The starting design was a helical minibinder of 64 residues, directed against ribosomal RNA large subunit methyltransferase H from Veillonella.

Target sequence: MKFSIYCIGKLKEPYLREGVAEFVKRLQPYGGVTITELPESKLGDKPSPSDKQKALYDEGQRLLKYCNPQAFVVLLDVYGKQMSSEELAKRISELEVQGHSEMIFFIGGAFGVSEELRQRAQWKLSISPMTFTHQMVRLVLVEQLYRACKINRNEPYHW

Starting binder sequence: SNAAGEALKALFRMLKSGSLTEDQFDEVWDLLMRLFGEAQNEEDERRAYDRVMAEAERKARENQ

Structure prediction before any mutation:
């Protein structure tokens, strides 16, 4: 399974960049992961609802350009389905058996995601509490993908 | 949250320095995610931070 992560904005803190790099490194033996950072939309101090909707639409259209029609698309959403590491590992394995070769993970920006992107997503996944920033979600996602790969290879993981 | 970020920062420093093994880091990571996932306010987050750091320090001492 090829993993691709598409996200909005750059990581601001060095520990986030180093942490993501650590798990990207650990993922190399399992086929690796690619991470694409798209620019944040620039909105004024008090954006109107229509300003926000246009920014979300533009972000969604940029992200959808990366959607291979055959990729299985997952949206990271705090209100999405929560899964254990074992459940996530099982779901990834089932997608491989069903013939999927790529999973695309979208992490939206501060204003959420477009309706078009929500409609394209085949899963809505929750992996972190609301108290985690969207940049911390990126770190958690790469760790969870690594853990799922270890589980699917019957390698030891920590609890 | 600021407390969760500080805990993560400390854990990665301990991994990089060798104070924690990869296995120990992963165990403390699981504790962190559980406690901060259960936290409902800043006081819960501070208690979660303290517990995570105590556990990380305990595991680091096992490597003497």
């Amino acid at each position: 399974m090829k993993f691709s992560i598409y996200c909005i904005g750059k990581l601001k803190e060095p520990y986030l960049r180093e942490g993501v790099a650590e798990f990207v490194k650990r993922l190399q033996p399992y086929g690796g992961v690619t991470i694409t950072e798209l620019p944040e939309s620039k909105l004024g101090d008090k954006p109107s609802p229509s300003d926000k909707q246009k920014a979300l639409y533009d972000e969604g259209q940029r992200l959808l350009k990366y959607c291979n029609p055959q990729a299985f698309v997952v949206l990271l959403d705090v209100y999405g389905k929560q899964m254990s590491s074992e459940e996530l590992a099982k779901r990834i394995s089932e997608l491989e058996v069903q013939g999927h070769s790529e999973m695309i993970f979208f992490i939206g920006g501060a204003f959420g995601v477009s309706e078009e992107l929500r409609q394209r997503a085949q899963w809505k996944l929750s992996i972190s509490p609301m108290t985690f920033t969207h940049q911390m979600v990126r770190l958690v996602l790469v760790e969870q993908l690594y853990r799922a790969c270890k589980i699917n290879r019957n390698e030891p993981y920590h609890w | 949250s600021n407390a969760a970020g500080e805990a993560l920062k400390a854990l990665f420093r301990m991994l990089k320095s060798g104070s924690l093994t990869e296995d120990q880091f992963d165990e403390v990571w699981d504790l962190l995610m559980r406690l901060f996932g259960e936290a409902q306010n800043e006081e819960d987050e501070r208690r979660a931070y303290d517990r995570v750091m105590a556990e990380a320090e305990r595991k680091a001492r096992e490597n003497q």

The binder lay against the target with its first two helices. On the first, Leu8 and Lys9 rested on the target's Tyr15, and Phe12 on its Gly19, Phe23 and Leu139. On the second, Trp29 and Met33 covered a largely nonpolar patch that included the target's Phe132, Leu139 and Val140, while acidic side chains paired with its Arg26 and Arg147. All structures and effects on binding described here are computed estimates, not measurements.

Each step made mutations in the best design so far, called the reference.

## Step 1: Positions 22 and 23

The binder's Glu22 was changed to Asp, and Asp23 to Glu. Glu22 had formed a salt bridge with the target's Arg26 but also lay near the target's own Glu22, a like charge. Asp23 had no lasting contact.

Predicted binding held steady, and the reference was unchanged. Asp22 kept the salt bridge and avoided the like charge, but no longer packed against Arg26, so small gains and losses may have cancelled. Glu23 remained free, and the binder's Asp26 gained a salt bridge to the target's Arg147.

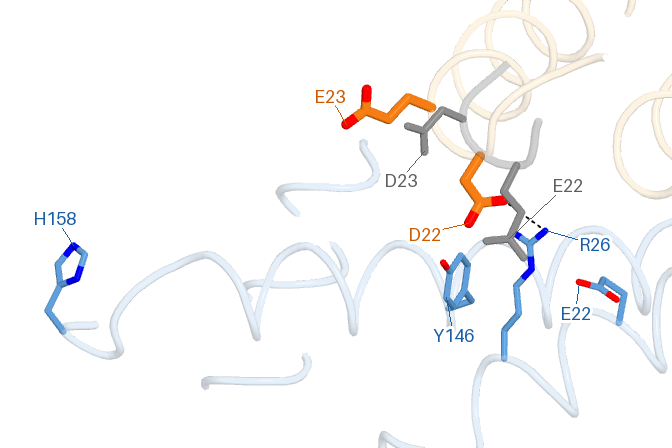
Glu22 to Asp and Asp23 to Glu near the target's Glu22, Arg26, Tyr146 and His158, with old side chains gray, new ones orange and target residues blue. The close-ups each come from a single predicted structure, whose polar contacts are dashed; the description keeps to bonds found in a majority of the models.

## Step 2: Positions 27 and 32

The binder's Glu27, which had no regular partner, was changed to Lys, and Leu32, which grazed the target's Phe132, to Arg.

The modelled interaction suffered severely, and the variant was discarded. It could not be placed on the target with confidence. A charged arginine beside a nonpolar patch was a plausible cause, although the charge reversal at position 27 may have contributed.

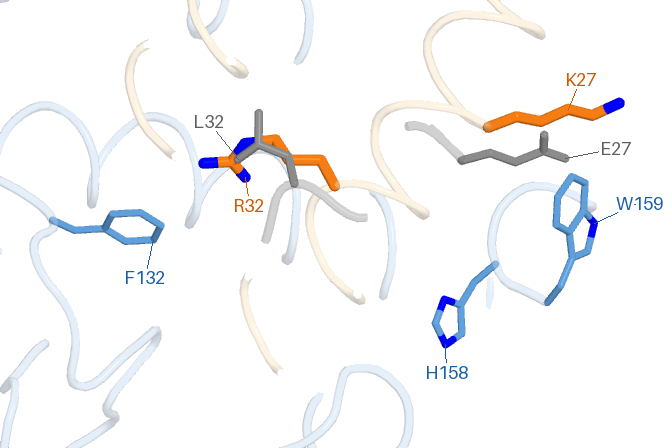
Glu27 to Lys and Leu32 to Arg, with the target's Phe132, His158 and Trp159.

## Step 3: Positions 25 and 27

The mutations were Phe25 to Leu and Glu27 to Leu. Of these two binder residues, only Phe25 had a steady contact, with the target's Phe23.

Against the reference, the pair was predicted to leave binding about the same, and it was not retained. Neither leucine engaged the target. The contact between the two aromatic rings therefore seemed dispensable, at least while position 25 stayed hydrophobic.

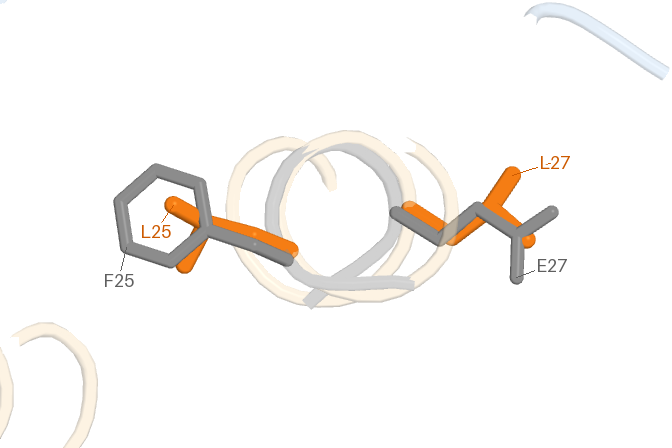
Phe25 to Leu and Glu27 to Leu, with no target residue near enough to be drawn.

## Step 4: Positions 22 and 30

The binder's Glu22 was changed to Lys, and Asp30 to Ser. Each acid had paired with a target arginine while lying near a target acid: Glu22 with Arg26 near Glu22, and Asp30 with Arg147 near Glu143.

Predicted binding improved, and the variant became the reference. Ser30 hydrogen-bonded to the target's Arg147 and to the backbone of His158, against which it also packed. Lys22 lay along Arg26 despite their shared charge. The binder's Phe36 and Glu45 reached the target's Thr131, while Phe25 lost its packing on Phe23 and Trp29 its contact with Val140. Removing two acid–acid repulsions may have outweighed the lost salt bridges, but neither mutation was tested alone.

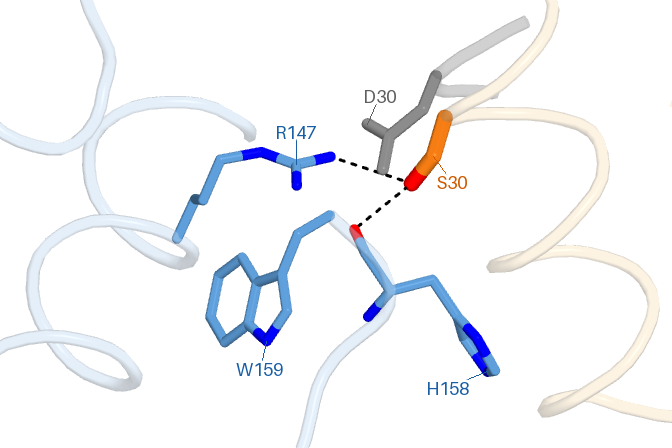
Asp30 to Ser, with the target's Arg147, His158 and Trp159.

## Step 5: Positions 8 and 15

In the binder's first helix, Leu8 was changed to Ile, and Leu15 to Tyr. Leu8 had touched the target's Tyr15 and Met136, whereas Leu15 had no stable contact in this reference.

The computed interaction benefited, and both mutations were carried forward. Ile8 kept the contact with the target's Tyr15. The binder's new Tyr15 packed against the target's Glu22 and hydrogen-bonded to it. A tyrosine can cover a glutamate's carbon chain while offering a hydroxyl to its carboxylate, which may explain the pair's gain.

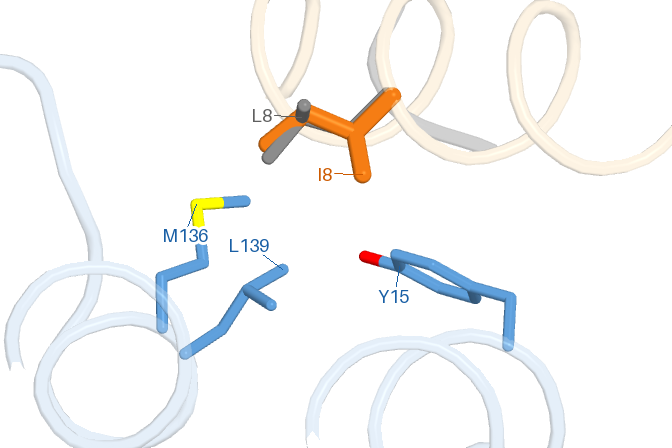
Leu8 to Ile, with the target's Tyr15, Met136 and Leu139.

## Step 6: Positions 2 and 33

The binder's Asn2, which made no lasting contact, was changed to Ala, and Met33, which rested on the target's Phe132 and Val140, to Gln.

These mutations were predicted to give a poorer binder, and the reference stood. Ala2 remained free. Gln33 gave up the nonpolar contacts and hydrogen-bonded to the target's Glu143 and Gln144. Such bonds must compete with water, and they probably did not repay the lost hydrophobic packing.

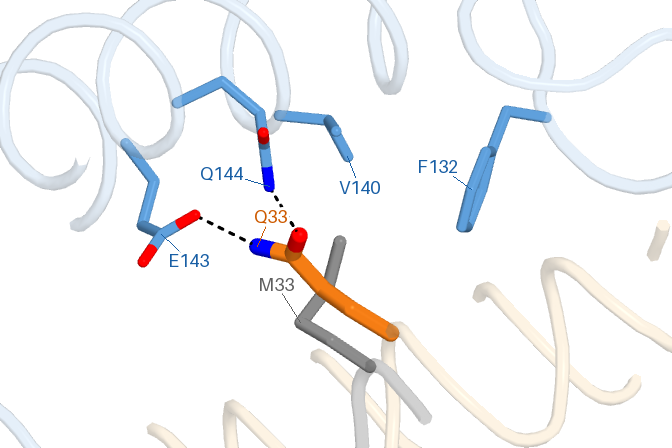
Met33 to Gln, with the target's Phe132, Val140, Glu143 and Gln144.

## Step 7: Positions 9 and 26

The binder's Lys9 was changed to Phe, and Asp26 to Lys. Lys9 had lain against the target's Tyr15, and Asp26 had paired with its Arg26 and touched Tyr157.

Predicted binding deteriorated sharply, and the variant was dropped. No reliable arrangement of the complex emerged. Turning a salt bridge into a repulsion was a likely cause, though Phe9 could not be cleared.

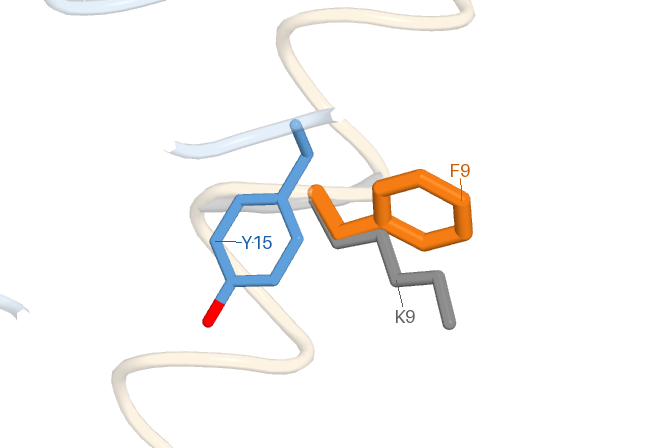
Lys9 to Phe beside the target's Tyr15.

## Step 8: Positions 29 and 33

The mutations were Trp29 to Phe and Met33 to His. The binder's Trp29 had packed against the target's Leu139 and Glu143 and hydrogen-bonded to the latter, while Met33 covered Phe132 and Val140.

The modelled interaction suffered, and neither mutation was kept. Phe29 preserved the packing but could not donate a hydrogen bond. His33 kept the methionine's partners and added hydrogen bonds to the target's Gln144 and Ile127 backbone, and the binder's Asp23 and Glu27 reached His158. These added contacts did not explain the decline. Burying a polar ring may have been costly, as may the loss of the larger indole.

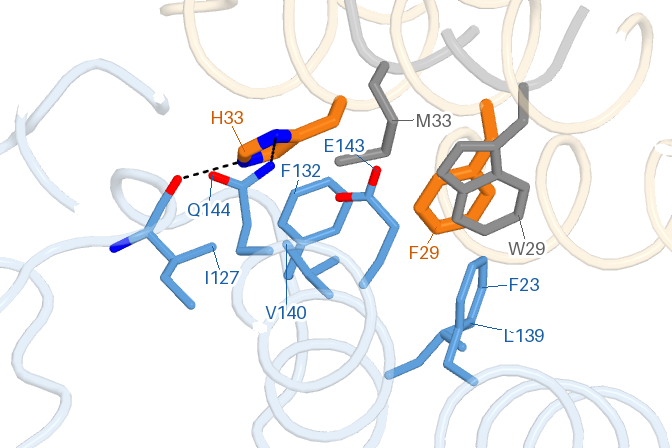
Trp29 to Phe and Met33 to His, with target residues including Ile127, Phe132, Leu139, Val140, Glu143 and Gln144.

## Step 9: Positions 25 and 26

The binder's Phe25, now only brushing the target's Phe23 and Arg26, was changed to Asp. Asp26, the salt-bridge partner of Arg26, was changed to Trp.

The result was predicted to be a far poorer binder, with no dependable placement, and the reference stood. Moving the acid along by one position evidently did not preserve its role. A charge near the target's Phe23 and a bulky ring at position 26 could each have done harm.

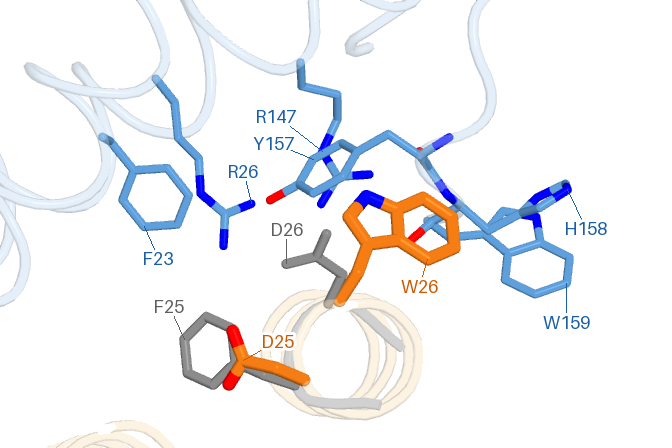
Phe25 to Asp and Asp26 to Trp, with target residues including Phe23, Arg26, Arg147 and Tyr157.

## Step 10: Positions 9, 22 and 29

The mutations were Lys9 to Phe, Lys22 to Leu and Trp29 to Tyr. The original binder residues had touched, respectively, the target's Tyr15, its Arg26, and its Leu139 and Glu143.

Computed binding fell steeply, and the variant was set aside. Its position on the target was uncertain, leaving no contacts to interpret. Both Phe9 and the loss of Trp29 had appeared in weaker variants before, but the three effects could not be separated.

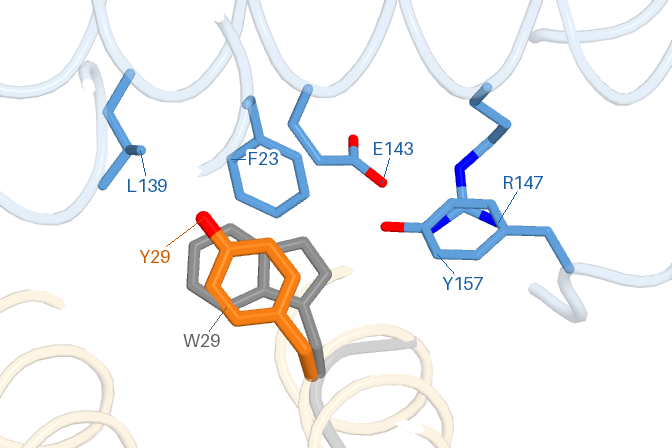
Trp29 to Tyr, with the target's Phe23, Leu139, Glu143, Arg147 and Tyr157.

## Step 11: Positions 8 and 12

The binder's Ile8, which touched the target's Tyr15, was changed to Thr. Phe12, which covered the target's Gly19 and Leu139, was changed to Pro.

The predicted interaction suffered greatly, no credible complex was found, and the mutations were dropped. Proline lacks the backbone amide hydrogen that a helix needs and probably distorted the first helix. Threonine also made a nonpolar contact site more polar.

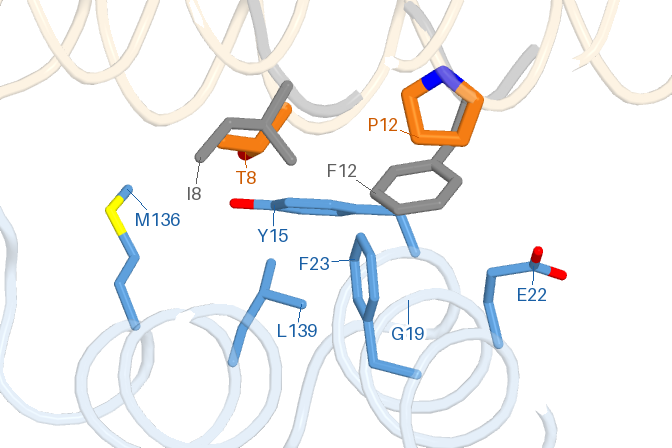
Ile8 to Thr and Phe12 to Pro, with target residues including Tyr15, Gly19, Met136 and Leu139.

## Step 12: Positions 9 and 26

The binder's Lys9, against the target's Tyr15, was changed to Ile, and Asp26, against its Arg26 and Tyr157, to Trp.

Relative to the reference, this pair was expected to bind much more poorly, and it was not kept. Again the binder could not be placed reliably. Every variant lacking Asp26 had fared this way, suggesting that its salt bridge mattered. The same was true of Lys9, however, and neither had been changed alone.

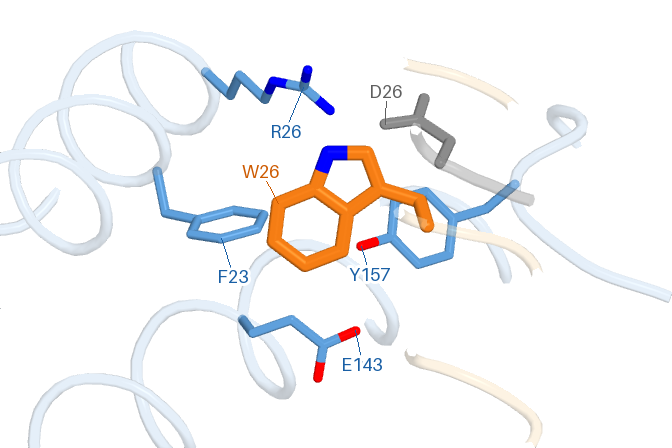
Asp26 to Trp, with the target's Phe23, Arg26, Glu143 and Tyr157.

## Step 13: Positions 16, 25 and 31

The mutations were Lys16 to Gly, Phe25 to Ser and Leu31 to Phe. The binder's Lys16 had formed a salt bridge with the target's Glu18, Phe25 had skimmed its Phe23 and Arg26, and Leu31 had no regular partner.

Predicted binding deteriorated severely, with no trustworthy structure of the complex, and the reference remained. Glycine removed an ion pair and tends to destabilize helices. Position 25 had tolerated leucine but appeared in much weaker variants as aspartate or serine, so its hydrophobic bulk may have supported the binder's own fold.

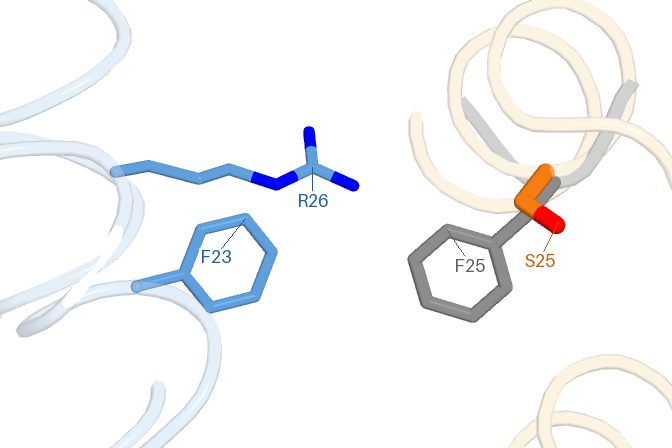
Phe25 to Ser, with the target's Phe23 and Arg26.

## Step 14: Positions 12, 16 and 36

The binder's Phe12 was changed to Tyr, Lys16 to Arg, and Phe36 to Gln. Phe12 had covered the target's Gly19 and Leu139, and Lys16 had paired with Glu18. Phe36 had packed against Phe132 and made a backbone hydrogen bond with Thr131.

The modelled interaction suffered badly, and the variant was discarded. Arg16 preserved the salt bridge, but Tyr12 touched only Gly19, Gln36 lost hold of the target, and the binder's Met33 came away from Phe132. A hydroxyl may have fitted poorly at position 12, and uncovering Phe132 probably added to the cost.

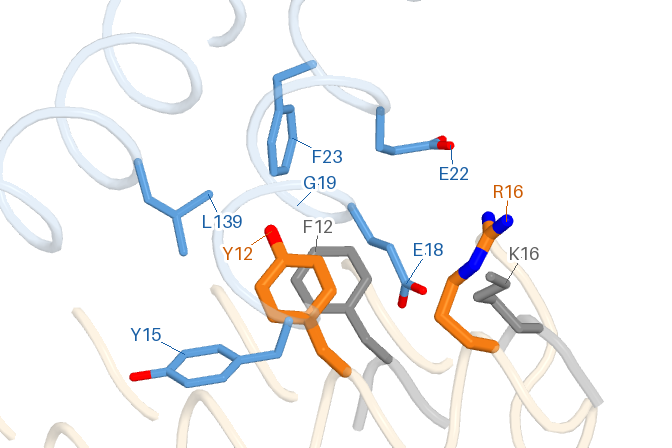
Phe12 to Tyr and Lys16 to Arg, with target residues including Glu18, Gly19, Phe23 and Leu139.

## Step 15: Positions 32, 33 and 50

The mutations were Leu32 to Phe, Met33 to Leu and Asp50 to Glu. Of these binder residues, only Met33 had steady contacts, with the target's Phe132 and Val140.

Together they were predicted to give a better binder, which became the reference. Phe32 now packed against Phe132 and Leu33 against Val140, while Glu50, in the third helix, made no lasting contact. The binder's Ile8 reached the target's Met136, and Trp29 lost its hydrogen bond to Glu143. Two hydrophobic residues now shared the patch that methionine had covered, a plausible source of the gain given the poorer variants with polar residues here.

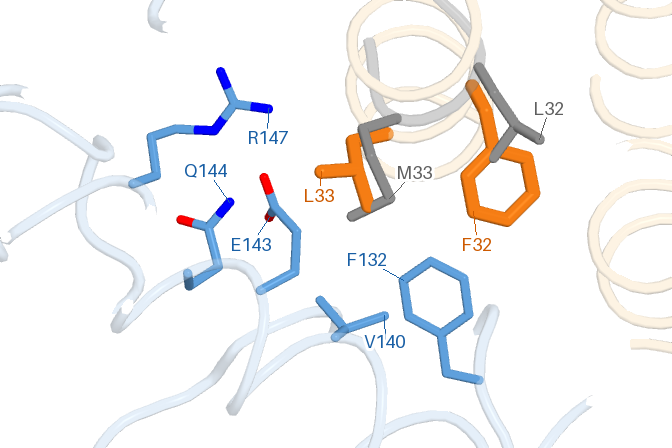
Leu32 to Phe and Met33 to Leu, with target residues including Phe132, Val140 and Gln144.

## Step 16: Positions 12 and 22

The binder's Phe12 was changed to Val, and Lys22 to Arg. Phe12 had touched the target's Gly19, Glu22 and Leu139, and Lys22 had lain along its Arg26.

Predicted binding improved, and both mutations were retained. Val12 packed against the target's Tyr15 and Gly19. Arg22 stayed beside Arg26 and added a hydrogen bond to Tyr146. The binder's Lys16 and Phe25 gained packing against Glu18 and Phe23, respectively, while Ile8 left Leu139, Leu33 left Val140, and Phe36 lost its backbone bond to Thr131. The smaller valine may have let the helix settle differently over Gly19, or the gain may have come from the arginine's reach.

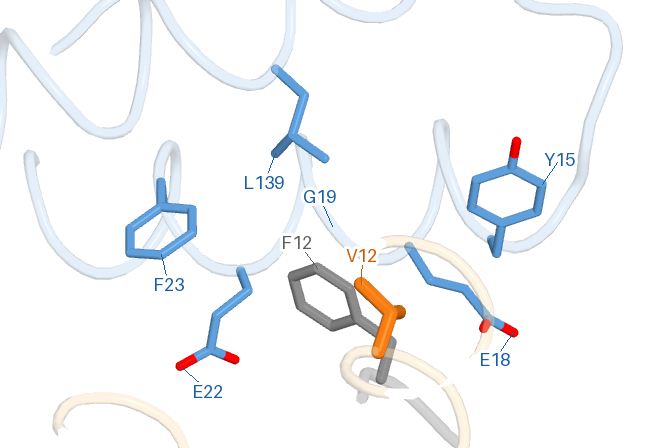
Phe12 to Val, with target residues including Tyr15, Gly19, Glu22 and Leu139.

## The resulting design

The best design carried the mutations of steps 4, 5, 15 and 16. It was predicted to bind far better than the starting design, and its interface was modelled with confidence.

Final binder sequence: SNAAGEAIKALVRMYKSGSLTRDQFDEVWSLFLRLFGEAQNEEDERRAYERVMAEAERKARENQ

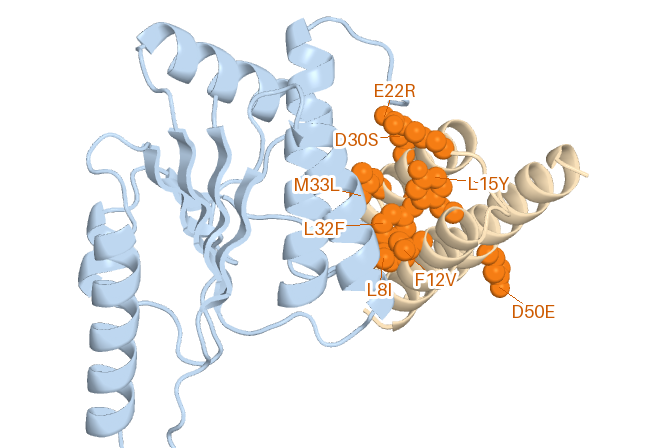
The whole final complex, with the target pale blue, the binder pale orange and the side chains that differ from the start as orange spheres.

## What the predictions favored

Along the binder's first helix, the predictions favored compact hydrophobic residues, Ile8 and Val12, over the target's Tyr15, Gly19 and Met136. Beside them, the binder's Lys9 lay against Tyr15, and its Tyr15 and Lys16 engaged the acidic edge formed by Glu18 and Glu22.

Along the second helix, they favored Trp29 over the target's Leu139 and Glu143, Phe32 against Phe132, and hydrophobic residues at positions 25, 33 and 36. The polar rim suited an acid at position 26 to pair with the target's Arg26, a small hydrogen-bonding serine at position 30 for Arg147 and His158, and an arginine at position 22 that reached Tyr146.

The predictions argued against polar or charged residues at positions 25, 32, 33 and 36, proline or tyrosine at 12, glycine at 16, and the replacement of Lys9, Asp26 or Trp29. Because mutations always came in groups, each of these preferences remained an inference about combinations.